Interviewer: The target is a TPM domain-containing protein from Bacteroidota.

Target sequence: MAEKLFSPEQKKEIVSAIQRAETMTSGEIQVHIENTCKGDVLDRAAEVFESLKMYQTKDRNGVLIYLAVKDQKFAILGDAGINSKVPNGFWEDTKNLMAGFFRQGKFSQGLIEGIQHAGCQLSTHFPYDAEGDQNELSDEISFG

Starting binder: MSAYEEFRRRYRALSEEYGGPLDSEEAQRRAAEAYHAIRAGYAALSDEDQERMSALLIVESDWDGEAYEALRFTYRDEDGVEQTVVVRYRLPQ

Predicted starting complex, target first:
């Protein structure tokens, strides 16, 4: 149902943005999109993170971008490998950028820009290692 | 007592004290103080101790800029029971 908000071209652009961000950082980014969030967004996003098995990366470096379109809420989650190395307020600029686009109804653009910004932010702490990095998580969009 | 055990006891105590709605400046201030104290305690743990927990750093937001930063930890207690603890504070607009 939330999938209907995105054209095939927009979905490809989002996946391409994930792939590009993952060339900047060793962090593994996934996107989950649904219309409504049952309960607290924080708990729902953590539940999705777990159901996608994002904790299974070697470096605990999974990053989930979660969007509940009709509830007008989103979240950015980093696993323990991210958490232990980043400063306070690390996601704040990415959050503000995305909220600005989502407020205008520009969901694909907000995701693309947010993914790119997150990748750039992550690159300073978790630089991409072309020899050592393996893509451990799916780049495909998860829809609820 | 190990650093890991001390962290778990302190975090649990702060989480129990922290509870309640973030509906006043005092509640928000206490939540932010607890959040920062727990995050600093977590950062001081060894890599091995940090990896013994599910530890998510989360920013949640609506479109209007109401946003929260949270730490969500999951660990097994000494009885083998999974415990989940959340500390959250509201980000300034």
């Amino acid at each position: 149902m939330a999938e209907k908000l995105f054209s095939p071209e927009q979905k490809k652009e989002i996946v391409s943005a994930i792939q590009r961000a993952e060339t900047m950082t060793s962090g593994e980014i996934q996107v989950h999109i649904e219309n409504t969030c049952k309960g607290d967004v924080l708990d729902r996003a953590a539940e999705v993170f777990e159901s996608l098995k994002m904790y299974q990366t070697k470096d605990r470096n999974g990053v989930l971008i979660y969007l509940a379109v009709k509830d007008q809420k989103f979240a950015i989650l980093g696993d323990a490998g991210i958490n232990s190395k980043v400063p306070n307020g690390f996601w704040e600029d990415t959050k503000n950028l995305m909220a600005g686009f989502f407020r205008q109804g520009k969901f694909s653009q907000g995701l693309i820009e947010g993914i790119q910004h997150a990748g750039c932010q992550l690159s300073t702490h978790f630089p991409y290692d072309a020899e050592g990095d393996q893509n451990e998580l799916s780049d495909e969009i998860s829809f609820g | 007592m190990s650093a890991y055990e001390e962290f778990r006891r302190r975090y649990r105590a702060l989480s129990e004290e922290y509870g309640g709605p973030l509906d006043s400046e005092e509640a928000q201030r206490r939540a932010a103080e607890a959040y920062h104290a727990i995050r600093a305690g977590y950062a001081a743990l060894s890599d091995e101790d940090q990896e013994r927990m599910s530890a998510l750093l989360i920013v949640e937001s609506d479109w209007d800029g109401e946003a929260y930063e949270a730490l969500r930890f999951t660990y097994r207690d000494e009885d083998g029971v999974e415990q989940t603890v959340v500390v959250r504070y509201r980000l300034p607009q």

Designer: All structures and binding outcomes here are computed by a model, not measured.

Interviewer: The first step is R39K/L57Q. The binder's R39 hydrogen-bonds to the target's N88 and the backbone of N83 and V86. Its L57, on the first strand, pairs backbones with target G78 and rests against N83 and W91.

Designer: Predicted binding is stronger, so this becomes the incumbent, the design we carry forward. K39 keeps only the N88 bond, Q57 loses W91, and the binder's M53 backbone gains a bond to target R60. Glutamine may suit the polar N83, but neither swap can be credited separately.

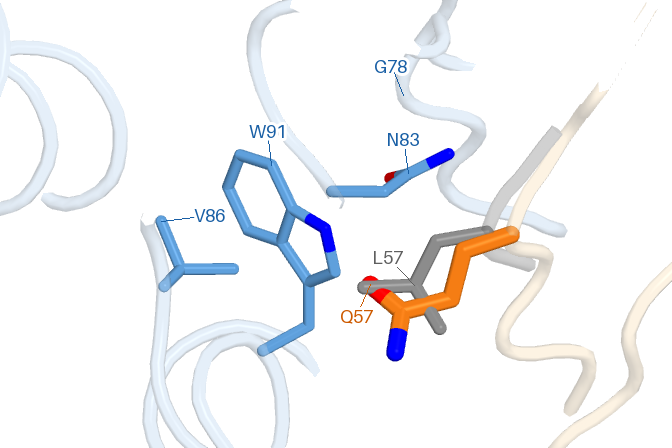
L57Q beside target G78, N83, V86 and W91, with the old side chain gray, the new one orange and target residues blue. Throughout, dashed lines are the polar contacts of just the one model drawn; the text counts only contacts that most of the models share.

Interviewer: What about R72A? That second-strand arginine lies against target L42 and A46 and forms a salt bridge with D43.

Designer: It ranks worse. Alanine reaches none of them, and a new bridge from binder E60 to target K73 doesn't compensate. Arginine probably contributes both a nonpolar stem for packing and a charged tip for D43.

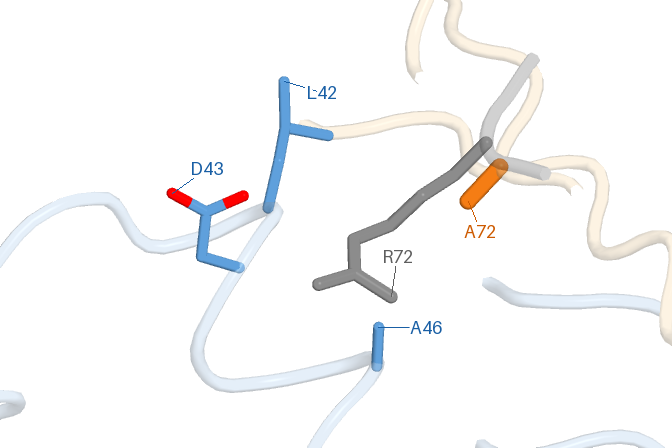
R72A with target L42, D43 and A46.

Interviewer: And Y18F, in the first helix, where tyrosine has no lasting contact with the target?

Designer: Predicted affinity is essentially unchanged, and the incumbent stays. Phenylalanine makes no contact either, so the hydroxyl seems unimportant here.

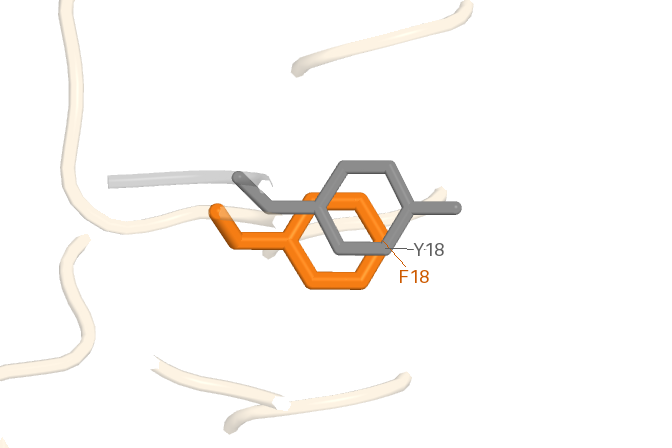
Y18F, with no target residue near enough to draw.

Interviewer: Next is I58V/R72I. Binder I58 nestles against target L42 and L77, while R72 covers L42 and A46 and bridges to D43.

Designer: The modelled interface deteriorates. V58 keeps both leucines, but I72 only grazes L42 and A46 and cannot pair with D43. That echoes R72A, though the smaller valine may share the blame.

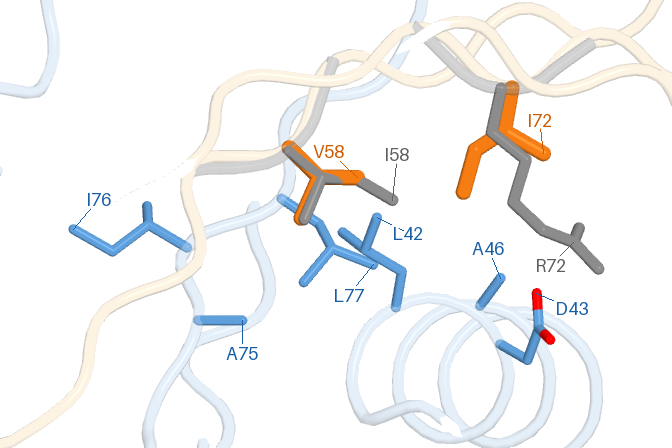
I58V/R72I with target L42, D43, A46, A75, I76 and L77.

Interviewer: How does R72K fare, replacing that same partner of target L42, D43 and A46?

Designer: It ranks about level, so arginine stays. Lysine retains the salt bridge and A46 while giving up L42. Taken together, the variants suggest that a positive charge reaching D43 matters most here.

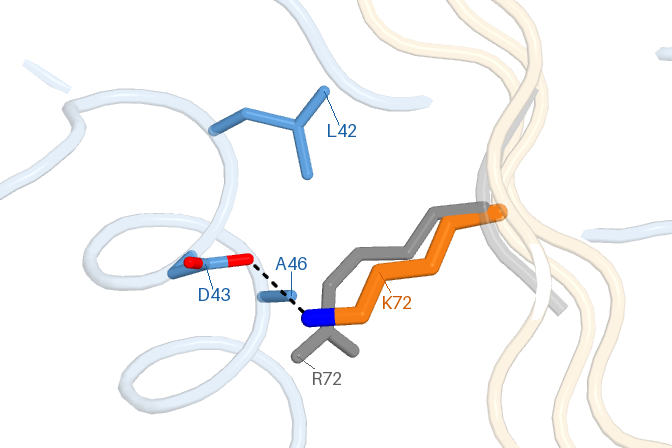
R72K with target L42, D43 and A46.

Interviewer: Now Q57T/A67G/R88N. Binder Q57 meets target G78 and N83, and A67 touches K95. On the third strand, R88 bridges to target D40 and leans on L42.

Designer: Predicted binding is weaker. T57 holds its contacts and adds a hydrogen bond to N83, but G67 and N88 of the binder lose hold of the target. The missing salt bridge is a plausible cause, as is a strand loosened by glycine; this step can't separate them.

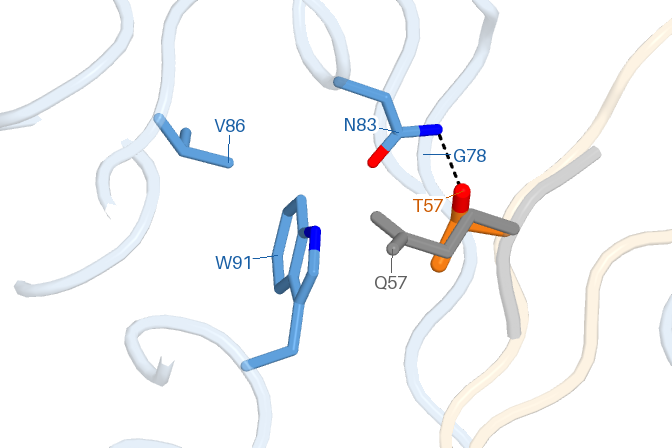
Q57T with target G78, N83, V86 and W91.

Interviewer: What happens with A70I? This second-strand alanine sits against target L42.

Designer: The ranking hardly moves, and we keep alanine. Isoleucine touches the same leucine and finds no other partner, so extra bulk appears tolerated but unrewarded.

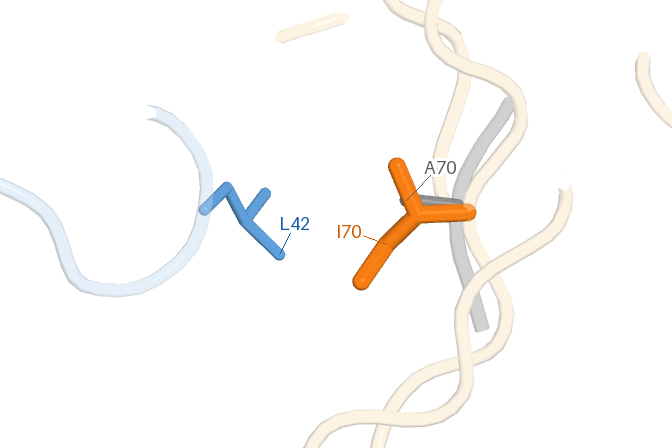
A70I with target L42.

Interviewer: And E51Q, in the third helix, where glutamate just brushes target R60?

Designer: Predicted affinity holds steady, and the incumbent stands. Glutamine is equally marginal there. The opposite charges probably weren't engaged closely enough to matter.

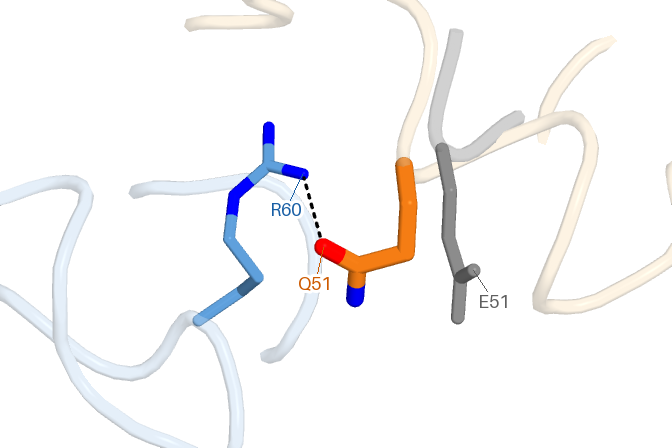
E51Q with target R60.

Interviewer: Take L56A/D62N, both on the first strand. L56 fits against target A46, F49 and D79, while D62 only skims Q72, K73, F74 and A99.

Designer: That pair is inferior by the score. A56 loses leucine's partners and touches L77 instead, while N62 remains peripheral. Bonds from the binder's M53 and A55 backbones to target R60 and N83 also disappear. I suspect alanine leaves a nonpolar patch underfilled.

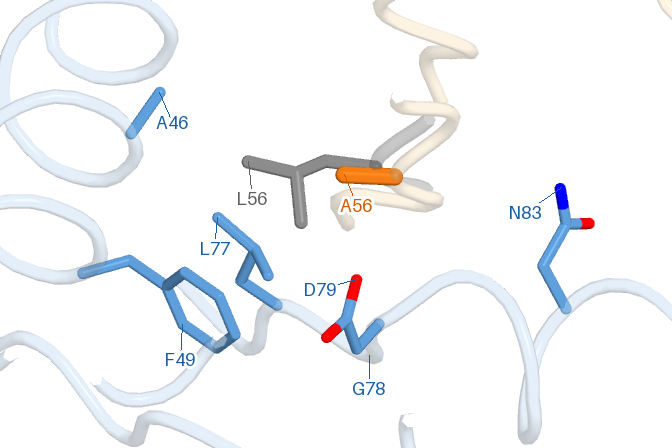
L56A with target A46, F49, L77, G78, D79 and N83.

Interviewer: Then L56V/L91Q? It replaces the same leucine against target A46, F49 and D79, plus a loop leucine that scarcely reaches target K95.

Designer: Predicted affinity decreases. V56 contacts F49 and L77 but misses A46 and D79, while Q91 gains a hydrogen bond to K95. Valine may be too short for this patch, although its effect isn't isolated.

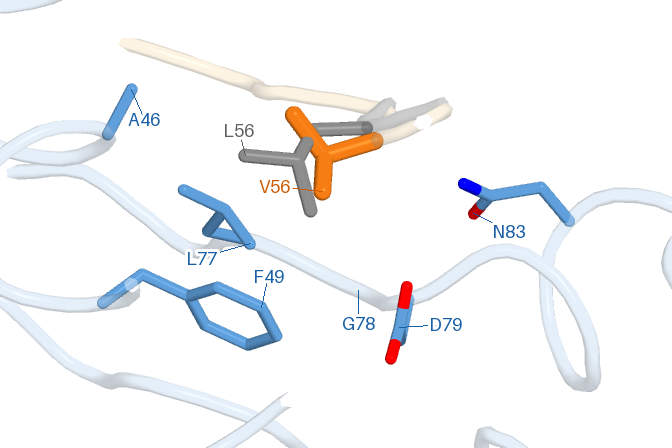
L56V with target A46, F49, L77, G78, D79 and N83.

Interviewer: Consider S54E/E60D, again on the first strand. S54 lightly touches target R60, and the binder's E60 sits near the similarly charged target D40.

Designer: This ranks worse. D60 settles against target V41 and A75, but E54 brings a negative charge near target E50. That repulsion could explain the decline, though the aspartate may also contribute.

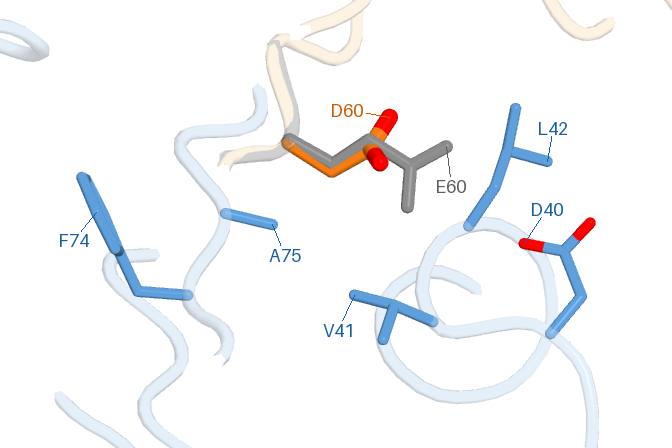
E60D with target D40, V41, L42, F74 and A75.

Interviewer: What about P21I/W63F/R76V? Binder P21, in a loop, and R76, on the second strand, have no regular target partners. Loop residue W63 lodges among target L67, Q72, K73, F74, F102, R103 and F107, with backbone bonds to Q72 and R103.

Designer: The modelled interface improves, making this the incumbent. F63 preserves all those contacts, and I21 and V76 stay clear of the target. Elsewhere, binder H36 and L91 pick up target N88 and E92. The smaller ring may fit this largely hydrophobic pocket more comfortably, but the other swaps could matter too.

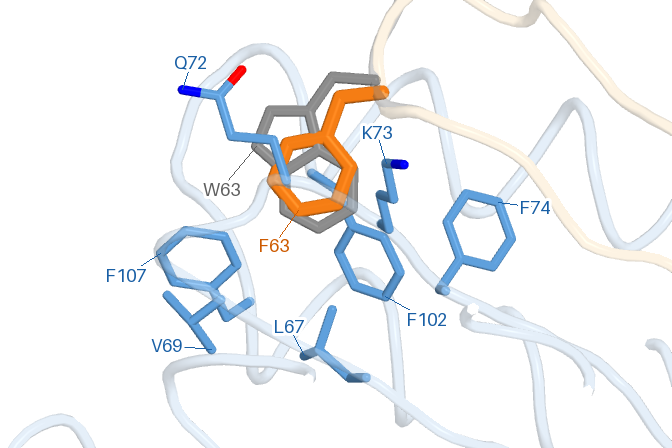
W63F with target L67, V69, Q72, K73, F74, F102 and F107.

Interviewer: Next is Y11L, at a first-helix tyrosine that doesn't engage the target.

Designer: Predicted affinity increases, and we carry it forward. Leucine doesn't engage the target either, although binder A43 now meets target S84. A shift in the binder's helix packing is conceivable, but direct contacts don't explain the gain.

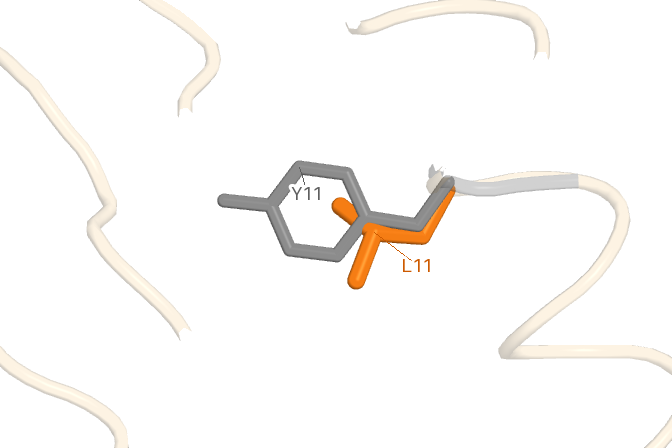
Y11L, with no target residue close enough to show.

Interviewer: How about L56K/E60D? Binder L56 lies against target A46, F49 and D79, and E60 touches V41 near the acidic D40.

Designer: Predicted binding is weaker. K56 contacts F49 and L77 and bridges to E50, but loses A46 and D79 and approaches the target's positive R60. The binder's D60 adds A75 yet remains near D40, and its Y42 and A43 lose contacts with target R60, A80 and S84. A new salt bridge may not repay disturbed packing and repulsion, though neither swap is tested alone.

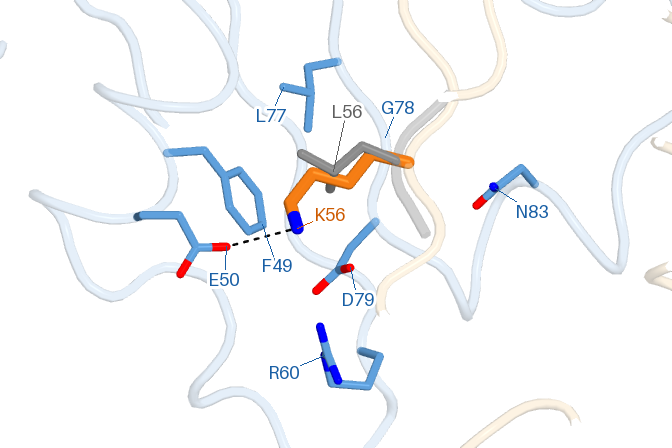
L56K with target F49, E50, R60, L77, G78, D79 and N83.

Interviewer: And Q28N/E78D, in the second helix and a loop? Neither original residue has a persistent target contact.

Designer: There is no real difference in rank, so neither is kept. Both shorter side chains preserve their chemistry and remain off the interface.

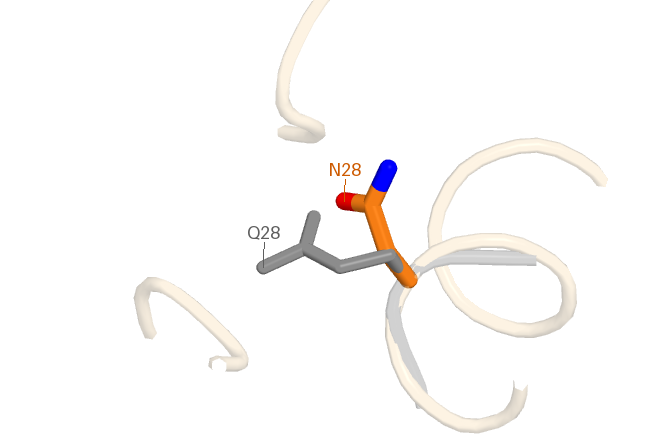
Q28N, with no target residue within drawing range.

Interviewer: What does D62N do alone, at the aspartate skimming target Q72, K73, F74 and A99?

Designer: Predicted binding stays much the same, as does the incumbent. Asparagine skims the same residues, so the charge seems dispensable. This points to L56A as the likely culprit in the earlier pair, although the incumbent has changed since then.

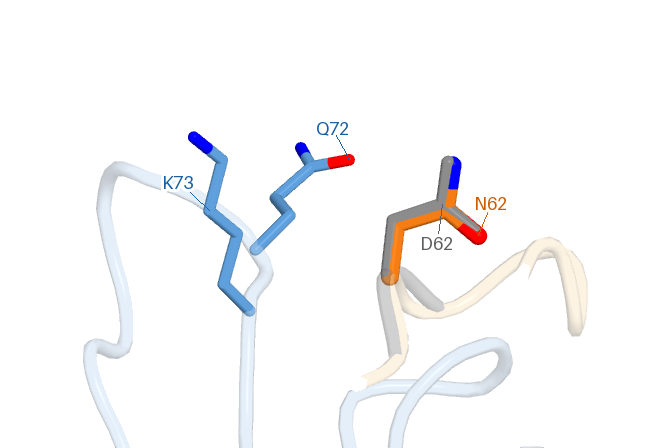
D62N with target Q72 and K73.

Interviewer: Which design comes out best overall?

Designer: The one carrying Y11L/P21I/R39K/L57Q/W63F/R76V. It ranks far better than the start, and its predicted interface is confident.

Final binder: MSAYEEFRRRLRALSEEYGGILDSEEAQRRAAEAYHAIKAGYAALSDEDQERMSALQIVESDFDGEAYEALRFTYVDEDGVEQTVVVRYRLPQ

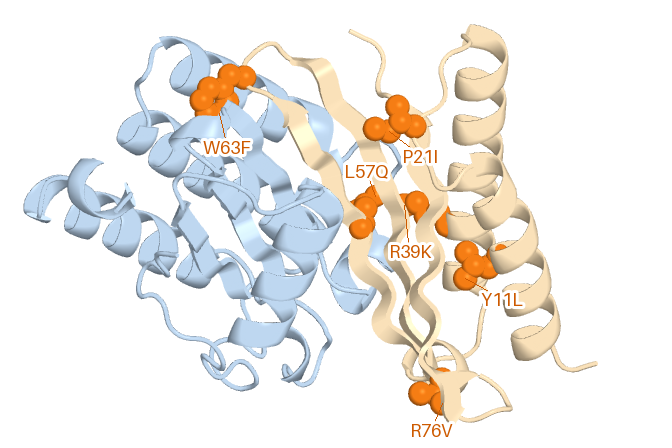
The final complex, with the target pale blue, the binder pale orange and side chains that differ from the start as orange spheres.

Interviewer: So what does this target want from a binder?

Designer: The predictions favor a strand laid alongside the target's own, with binder A55, Q57, V59, S61 and F63 pairing backbones with target A80, G78, I76, F74 and Q72. Nonpolar side chains support it: leucine at binder 56 against target A46 and F49, I58 against L42 and L77, and V59 against W91 and K95. An aromatic ring at binder 63 fills the pocket by target F74, F102 and F107.

Around that core, they favor arginine or lysine at binder 72 for target D43, and probably arginine at 88 for D40. The binder's second helix adds hydrogen bonds, from H36 to target N88, K39 to the V86 backbone and Y42 to R60.

They argue against removing the positive charge at binder 72. More tentatively, since these swaps came in combinations, they disfavor shrinking or charging L56, placing an acid at 54 near target E50, and shortening E60. Positions off the interface also deserve attention, since Y11L improves predicted binding without touching the target.